Mutating a nanobody against a Leeia esterase

The target is an esterase from Leeia, possibly a single domain of it: MMMAANRLFIFLHGVGDSAAGMRGFANHFAAQFPDVAIEVPDGTLPMGPHGGRQWFPIQGVTEENRPSRVAEGLPAVVSLIKAAQAKYQVAAKDTVLIGFSQGTIMSLATVVAHPELVGAVIGFSGRFAELPSSISTETKIHLLHGEADPVMPVMLAKQAYAQLQSLGASVTLDTEPGVAHHIGAGLFQKAIGYLTV

The starting nanobody, numbered sequentially rather than by an antibody scheme, is: QVQLVESGGGLVQAGGSLRLSCAASGFTVIYAFMYWYRQAPGKEREWVAAIVGSFGSTRYADSVKGRFTISRDNAKNTVYLQMNSLKPEDTAVYYCNVDVLRPGFTAEEYWGQGTQVTVSA

Computed backbone of the complex, before any changes:
Amino acid sequence: MMMAANRLFIFLHGVGDSAAGMRGFANHFAAQFPDVAIEVPDGTLPMGPHGGRQWFPIQGVTEENRPSRVAEGLPAVVSLIKAAQAKYQVAAKDTVLIGFSQGTIMSLATVVAHPELVGAVIGFSGRFAELPSSISTETKIHLLHGEADPVMPVMLAKQAYAQLQSLGASVTLDTEPGVAHHIGAGLFQKAIGYLTV
Amino acid sequence: QVQLVESGGGLVQAGGSLRLSCAASGFTVIYAFMYWYRQAPGKEREWVAAIVGSFGSTRYADSVKGRFTISRDNAKNTVYLQMNSLKPEDTAVYYCNVDVLRPGFTAEEYWGQGTQVTVSA
Repeated sequence: MMMAANRLFIFLHGVGDSAAGMRGFANHFAAQFPDVAIEVPDGTLPMGPHGGRQWFPIQGVTEENRPSRVAEGLPAVVSLIKAAQAKYQVAAKDTVLIGFSQGTIMSLATVVAHPELVGAVIGFSGRFAELPSSISTETKIHLLHGEADPVMPVMLAKQAYAQLQSLGASVTLDTEPGVAHHIGAGLFQKAIGYLTV
Repeated sequence: QVQLVESGGGLVQAGGSLRLSCAASGFTVIYAFMYWYRQAPGKEREWVAAIVGSFGSTRYADSVKGRFTISRDNAKNTVYLQMNSLKPEDTAVYYCNVDVLRPGFTAEEYWGQGTQVTVSA
């Protein structure tokens, strides 16, 4: 007997990590949502010989070249999303991207470029490569960020939030004091809350 | 200023152990991609081990799996390479290498000066 999943969560890990490294985090969500399909892909590009993965090359990235690097990496991310939707037979509106760091950058770029591809983004500790000029009002976007993040300053999340609000997006921002470039327990609980329908 | 200072190298007999240290300053190791490389005389530099990200994921070259362990002490801002069951083939200069993540999510690469490890038969 085969059971169809009601939703699909796709986890996009941070730079230099991997599907294997992200699996433990994804399992915490799976424990809270047993009827949801879970997909944890490897980043589409290698990061050196050590087996770590990335979504766009981080070495030599600048404010000026990040948008083009993200754009170049985006088709492969779109393909893995569509493949997961086909594998689990889950529609776009029932698909959630859950990103951390570089994975959030790709998640946000995805919903800007492909507004009908997924229904929601849970974006931890990320930023836009380039602030968007348009966004679908149907896509739910939840930004979650540590206030003490020394790599991805929280101001980047605040700027993303303000821009998305100005475009009429369905967007939230949650920040947590004392949390750096990692997912704090309070932010995890907020994400669970947003996913609990 | 970013600095990487390796220490702990030396002469050891085959089957012995050494622990290399890479003391970092100018960045926090938990938010960086830290690597060990080595270069034997007349050979190309090769990757040995990595510890990356806030989760502390580790990876090893096939030639050292099961014998070497990379770890970090965030309080001392230091990365270690514990080398057990050493072989003459492990003789090399060992280098600490890092990709440092900067505010705004940019990355810069740095290398240490290296520390010599010599394993006698």

All structures and binding outcomes here are computational estimates, and none has been measured.

The first variant combines Gly104→Ala and Phe105→Val in CDR3, and predicted binding is weaker. Phe105 lies among the target's Val15, Ile58, Gln102, Ile105, Val151 and Met152, whereas the shorter valine retains side-chain contact only with Ile58 and Met152. Ala104 also loses a backbone hydrogen bond to target Arg127. An underfilled, largely hydrophobic pocket is a likely cost, though the two effects cannot be separated. The starting design remains the template.

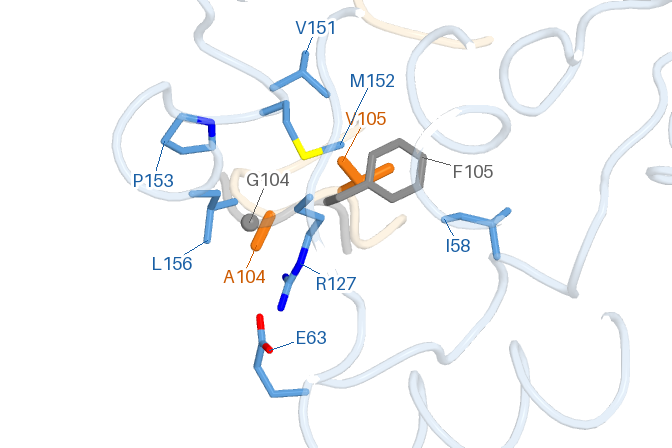
Phe105→Val and Gly104→Ala near target Ile58, Arg127, Val151 and Met152, with old side chains gray, new ones orange and target residues blue. Throughout, dashed lines are the polar contacts of just the one model drawn; the discussion ignores those that don't recur across predictions.

Ser57→Tyr in CDR2, with Pro103→Val and Gly104→Ala in CDR3, is strongly disfavored by the calculation. In the template, Ser57 hydrogen-bonds to target Asp17, and the Gly104 backbone to target Arg66, Arg127 and Val151. The variant cannot be placed reliably, so its contacts offer no explanation. Replacing both a proline and a glycine might alter the loop's shape. The mutations are discarded.

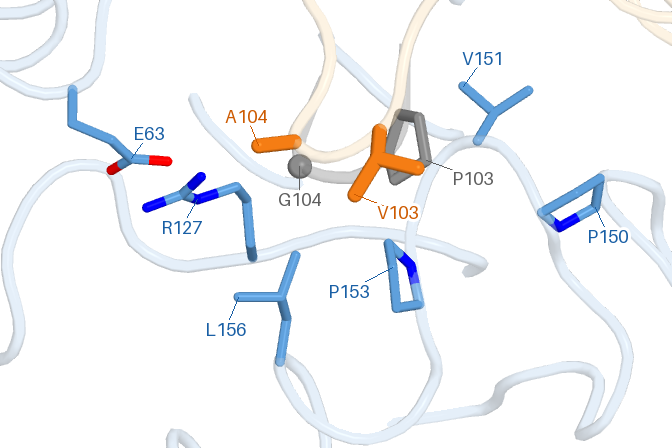
Gly104→Ala and Pro103→Val beside target Arg127, Pro150, Val151 and Pro153.

With Ser57→Ala and Thr106→Asn, predicted affinity is essentially unchanged. Alanine has no hydroxyl to bond with target Asp17, and Phe105 loses touch with target Gln102. In CDR3, Asn106 trades threonine's contact with target Val61 for a hydrogen bond to Arg66. Either these changes offset one another or each matters little. The template stays.

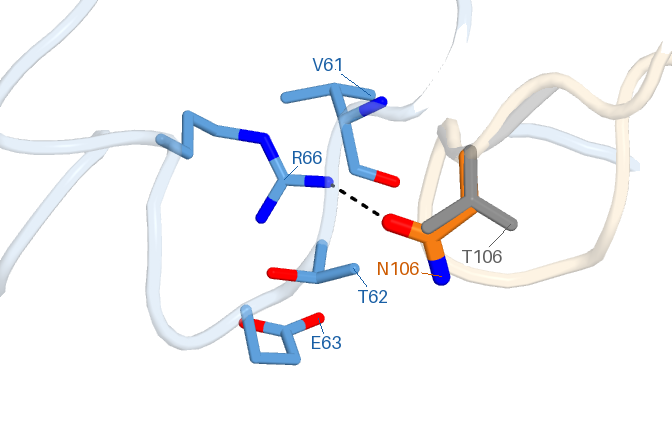
Thr106→Asn near target Val61, Glu63 and Arg66.

Phe55→Ile in CDR2 and Arg102→Asn in CDR3 also leave predicted binding about the same, and are not retained. In this pose Phe55 only grazes target Asp17 and Gly21, and Arg102 only grazes target Val151. Their replacements are similarly peripheral, so there is probably little to lose.

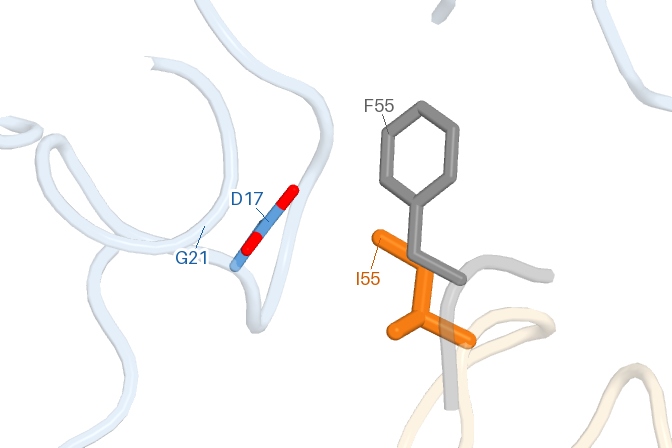
Phe55→Ile beside target Asp17 and Gly21.

Pairing Phe33→Val in CDR1 with Pro103→Leu is predicted to weaken binding. The Phe33 ring rests against target Val15 and Met47, which valine scarcely reaches, while position 103 makes little contact as either residue. New contacts elsewhere, including Leu101 with target Val15, appear not to compensate for the lost ring or the loosened loop. The template is unchanged.

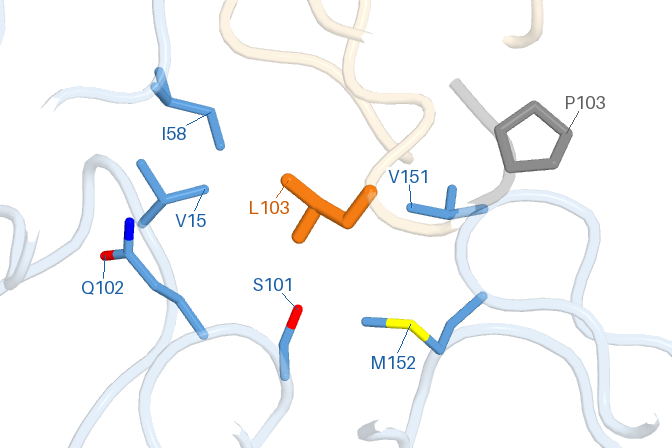
Pro103→Leu, with the old binder overlaid on the new pose, and target Val15, Ile58, Val151 and Met152.

Next come Ile30→Ser in CDR1 and Gly104→Thr, and predicted affinity increases greatly. Position 30 has no consistent target contact before or after. Thr104 keeps backbone hydrogen bonds to target Arg66 and Arg127, giving up the one to Val151. Its hydroxyl bonds to target Glu63 and Arg127, and the residue nestles against Pro153 and Leu156, so a small side chain that is partly polar seems to suit this mixed surface.

Contacts shift elsewhere too. Tyr35 gains a hydrogen bond to target His50, framework Tyr37 meets target Pro49, Ser54 meets target His182, and Phe55 now sits against target Met22, Phe25 and Ile183. The gain may therefore owe much to the overall fit, and neither mutation can take sole credit. This variant becomes the template.

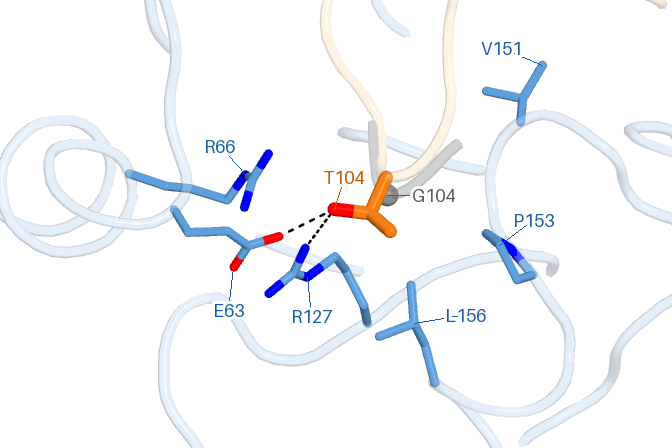
Gly104→Thr among target Glu63, Arg66, Arg127, Pro153 and Leu156.

For Tyr31→Met and Tyr35→Trp in CDR1, together with Phe55→Tyr, predicted binding is much weaker. Tyr31 covers target Pro150, Val151 and His181, but methionine keeps only Val151. Trp35 contacts target Met47 and loses the bond to His50. Tyr55 lies against target Asp17, away from the Met22, Phe25 and Ile183 patch, perhaps because a hydroxyl is costly to bury there. Even conservative-looking swaps can displace contacts, and these are dropped.

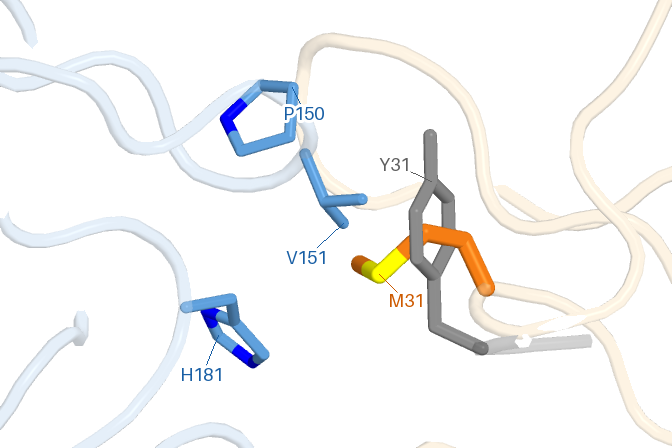
Tyr31→Met by target Pro150, Val151 and His181, with the old binder superposed on the new pose.

The calculation disfavors Tyr35→Lys with Thr106→Lys. Lysine at 35 makes no lasting target contact, forfeiting both the ring contact and the hydrogen bond with target His50. Position 106 only brushes target Ile58 and Val61 either way, although a positive charge near target Arg66 may be unwelcome. The visible loss centers on position 35, and the template stands.

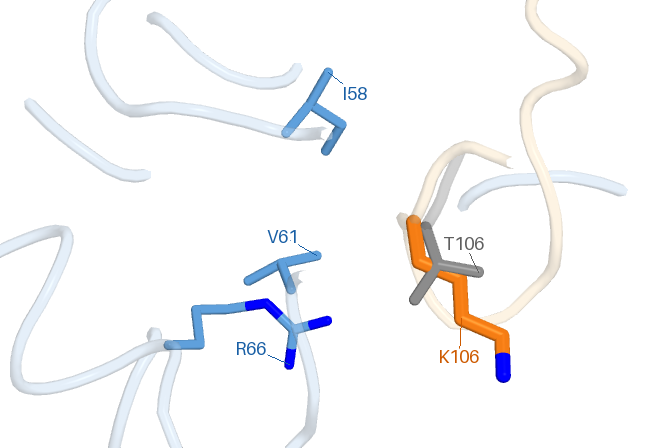
Thr106→Lys near target Ile58, Val61 and Arg66.

Arg59→Lys in CDR2 and Phe105→Gly together sharply decrease predicted affinity. Lysine preserves the charge but hardly maintains arginine's contact with target Gly51. Glycine empties the pocket that Phe105 fills and loses the backbone bonds to target Arg66 and Val151, while neighboring Thr104 loses its bond to target Glu63. As in the Phe105→Val variant, this suggests that the pocket needs a substantial side chain. Neither mutation is kept.

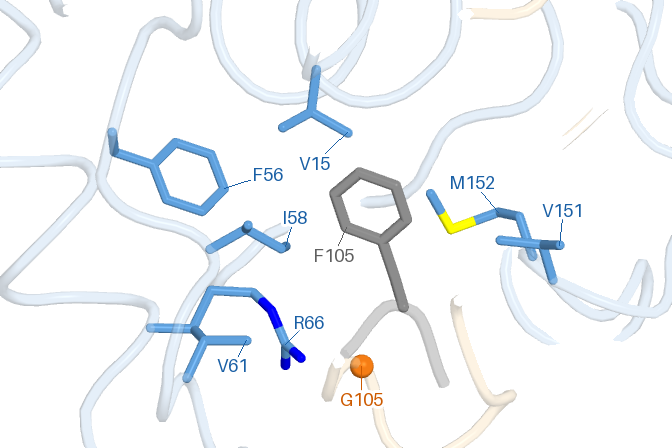
Phe105→Gly among target Val15, Ile58, Arg66, Val151 and Met152.

Phe55→Val with Arg59→Thr is predicted to weaken binding greatly, and the template stays. No dependable pose emerges, so the cause is uncertain. Both replacements are shorter than the residues that reach the target's Met22 patch and Gly51. Isoleucine at 55 is tolerated in the starting design, but there the ring is not engaged with that patch, so a position's importance may depend on the pose.

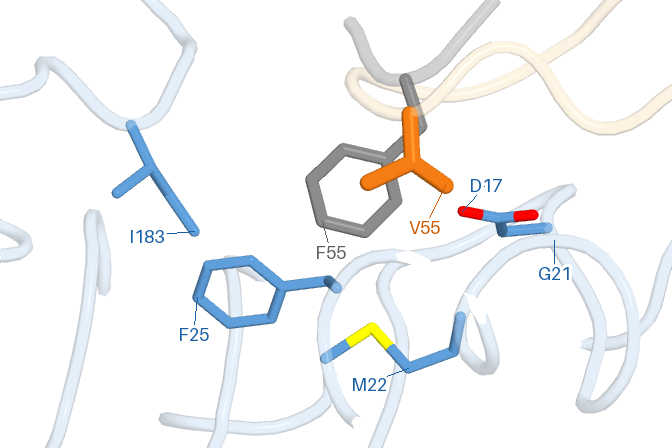
Phe55→Val near target Met22, Phe25 and Ile183.

The combination of Val52→Thr in CDR2, Thr104→Gly and Phe105→Leu is favored by the calculation and becomes the template. Thr52 adds a hydrogen bond to the backbone of target Gly16, and the backbones of Ser54 and Phe55 bond to target Asp17. Gly104 gives up threonine's side-chain interactions but recovers the backbone bond to target Val151. Leu105 contacts target Ile58, Gln102 and Met152 and keeps the backbone bonds to Arg66 and Val151.

The pocket therefore seems not to require an aromatic ring, and Thr104 is dispensable in this setting. The gain comes despite Tyr35 losing its hydrogen bond to target His50, and it cannot be assigned to one mutation.

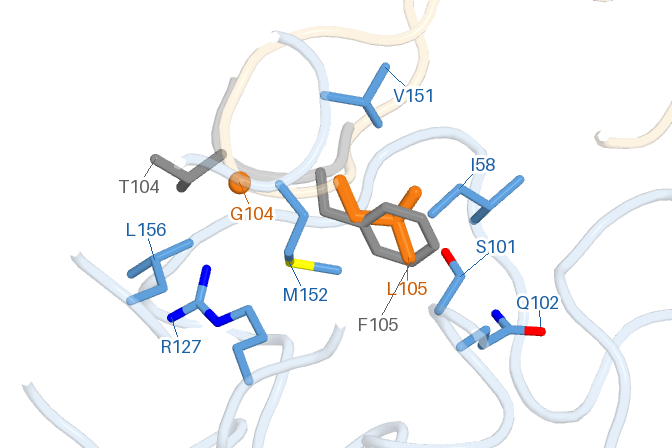
Phe105→Leu and Thr104→Gly with target Ile58, Gln102, Arg127, Val151 and Met152.

With Gly53→Ala in CDR2 and Asp99→Ser and Gly104→Leu in CDR3, predicted binding is far weaker. Ala53 loses glycine's light contact with the target loop from Val15 to Asp17, and the bonds from binder residues 52, 54 and 55 to that loop vanish, as though the added methyl disturbs the turn. Ser99 loses aspartate's hydrogen bond to target Gln59. Leu104 reaches target Glu63, Pro153 and Leu156, but it has no hydroxyl to offer and loses the backbone bond to Arg127. All are set aside.

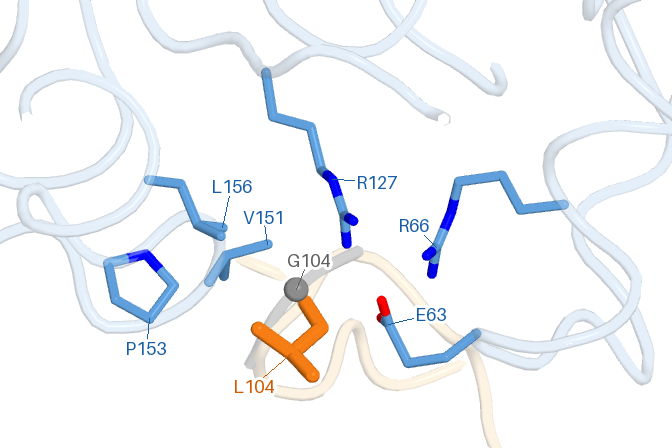
Gly104→Leu among target Glu63, Arg127, Pro153 and Leu156.

Phe33→Asn and Thr52→Val increase predicted affinity and are carried into the template. Asn33 replaces the ring's contacts with target Val15, Gly16 and Met47 by a hydrogen bond to the Val15 backbone. A valine side chain at 33 cannot form that bond, which may help explain the different outcomes of these two smaller residues. Val52 loses the bond to target Gly16 and leans on Asp17. Meanwhile Ser54 and Phe55 release target Asp17, Ser54 bonds to the backbone of target His181, and Tyr35 and Tyr37 regain their interactions with target His50 and Pro49.

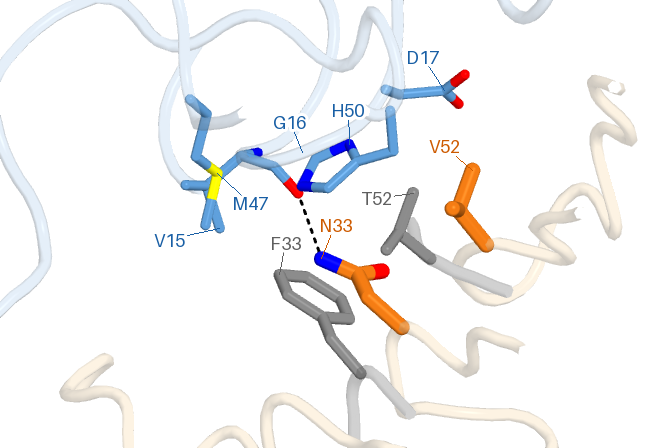
Phe33→Asn and Thr52→Val near target Val15, Gly16, Asp17 and Met47.

Predicted binding weakens with Ser54→Gly and Phe55→Val. Glycine loses the serine's bond to target His181 and its contact with His182, while valine withdraws from target Met22, Phe25 and Ile183. Arg59 and Thr106 form new hydrogen bonds to the target, but these apparently do not make up for disengaging the tip of CDR2. The template is retained.

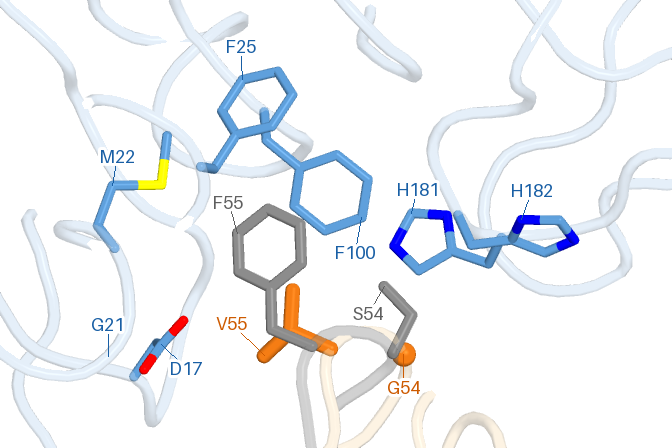
Phe55→Val and Ser54→Gly with target Met22, Phe25, His181 and His182.

Tyr35→Ala, Ser54→Ala and Ala107→Gly are jointly disfavored by the calculation and are not adopted. Ala35 no longer reaches target His50. Ala54 fits against target Phe100 and His182 but cannot make the serine's bond to His181. In CDR3, Gly107 exchanges side-chain contact with target Ile58 for a backbone hydrogen bond to it. Every variant replacing Tyr35 fares worse, which suggests that it matters, although it is never mutated alone.

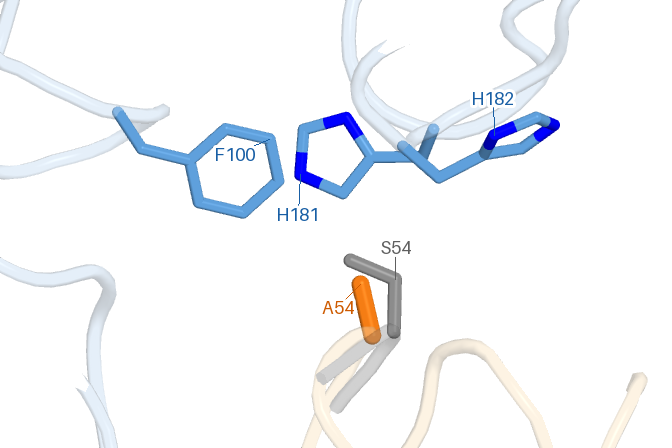
Ser54→Ala beside target Phe100, His181 and His182.

The best design is the variant that introduces Asn33 and restores Val52. It differs from the start by Ile30→Ser, Phe33→Asn and Phe105→Leu, its interface is modelled with confidence, and its predicted binding is far stronger.

Its sequence is: QVQLVESGGGLVQAGGSLRLSCAASGFTVSYANMYWYRQAPGKEREWVAAIVGSFGSTRYADSVKGRFTISRDNAKNTVYLQMNSLKPEDTAVYYCNVDVLRPGLTAEEYWGQGTQVTVSA

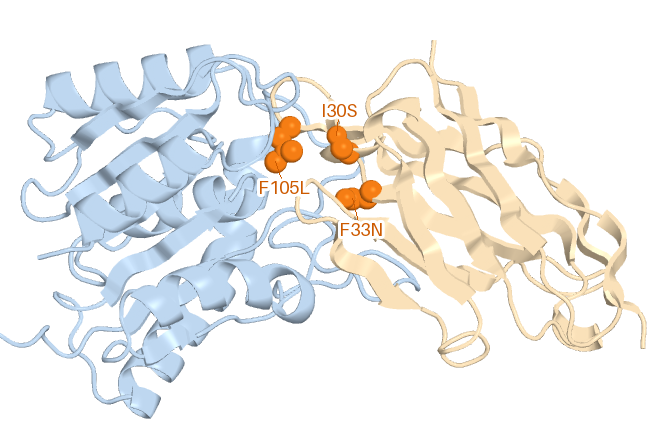
The whole final complex, with the target pale blue, the binder pale orange and side chains that differ from the start as orange spheres.

Against this esterase, the predictions favor a CDR3 that places a sizeable hydrophobic residue at 105, leucine or phenylalanine, against target Ile58, Gln102 and Met152. Beside it, glycine or threonine at 104 preserves backbone bonding to target Arg66 and Arg127. In CDR2, they favor Phe55 on the target's Met22, Phe25 and Ile183 patch, a serine hydroxyl at 54 for the target His181 backbone, and the long Arg59 reaching target Gly51. In CDR1, they favor Tyr31 over target Pro150 and His181, an asparagine at 33 bonding to the target Val15 backbone, and Tyr35 against target His50, with framework Tyr37 and Trp47 on neighboring Pro49.

The disfavored variants argue against shrinking 105 to valine or glycine, putting alanine or leucine at 104, replacing Tyr35 or Pro103, and changing Phe55 once it occupies its patch. Because the mutations always come in groups, these preferences remain inferences about individual positions.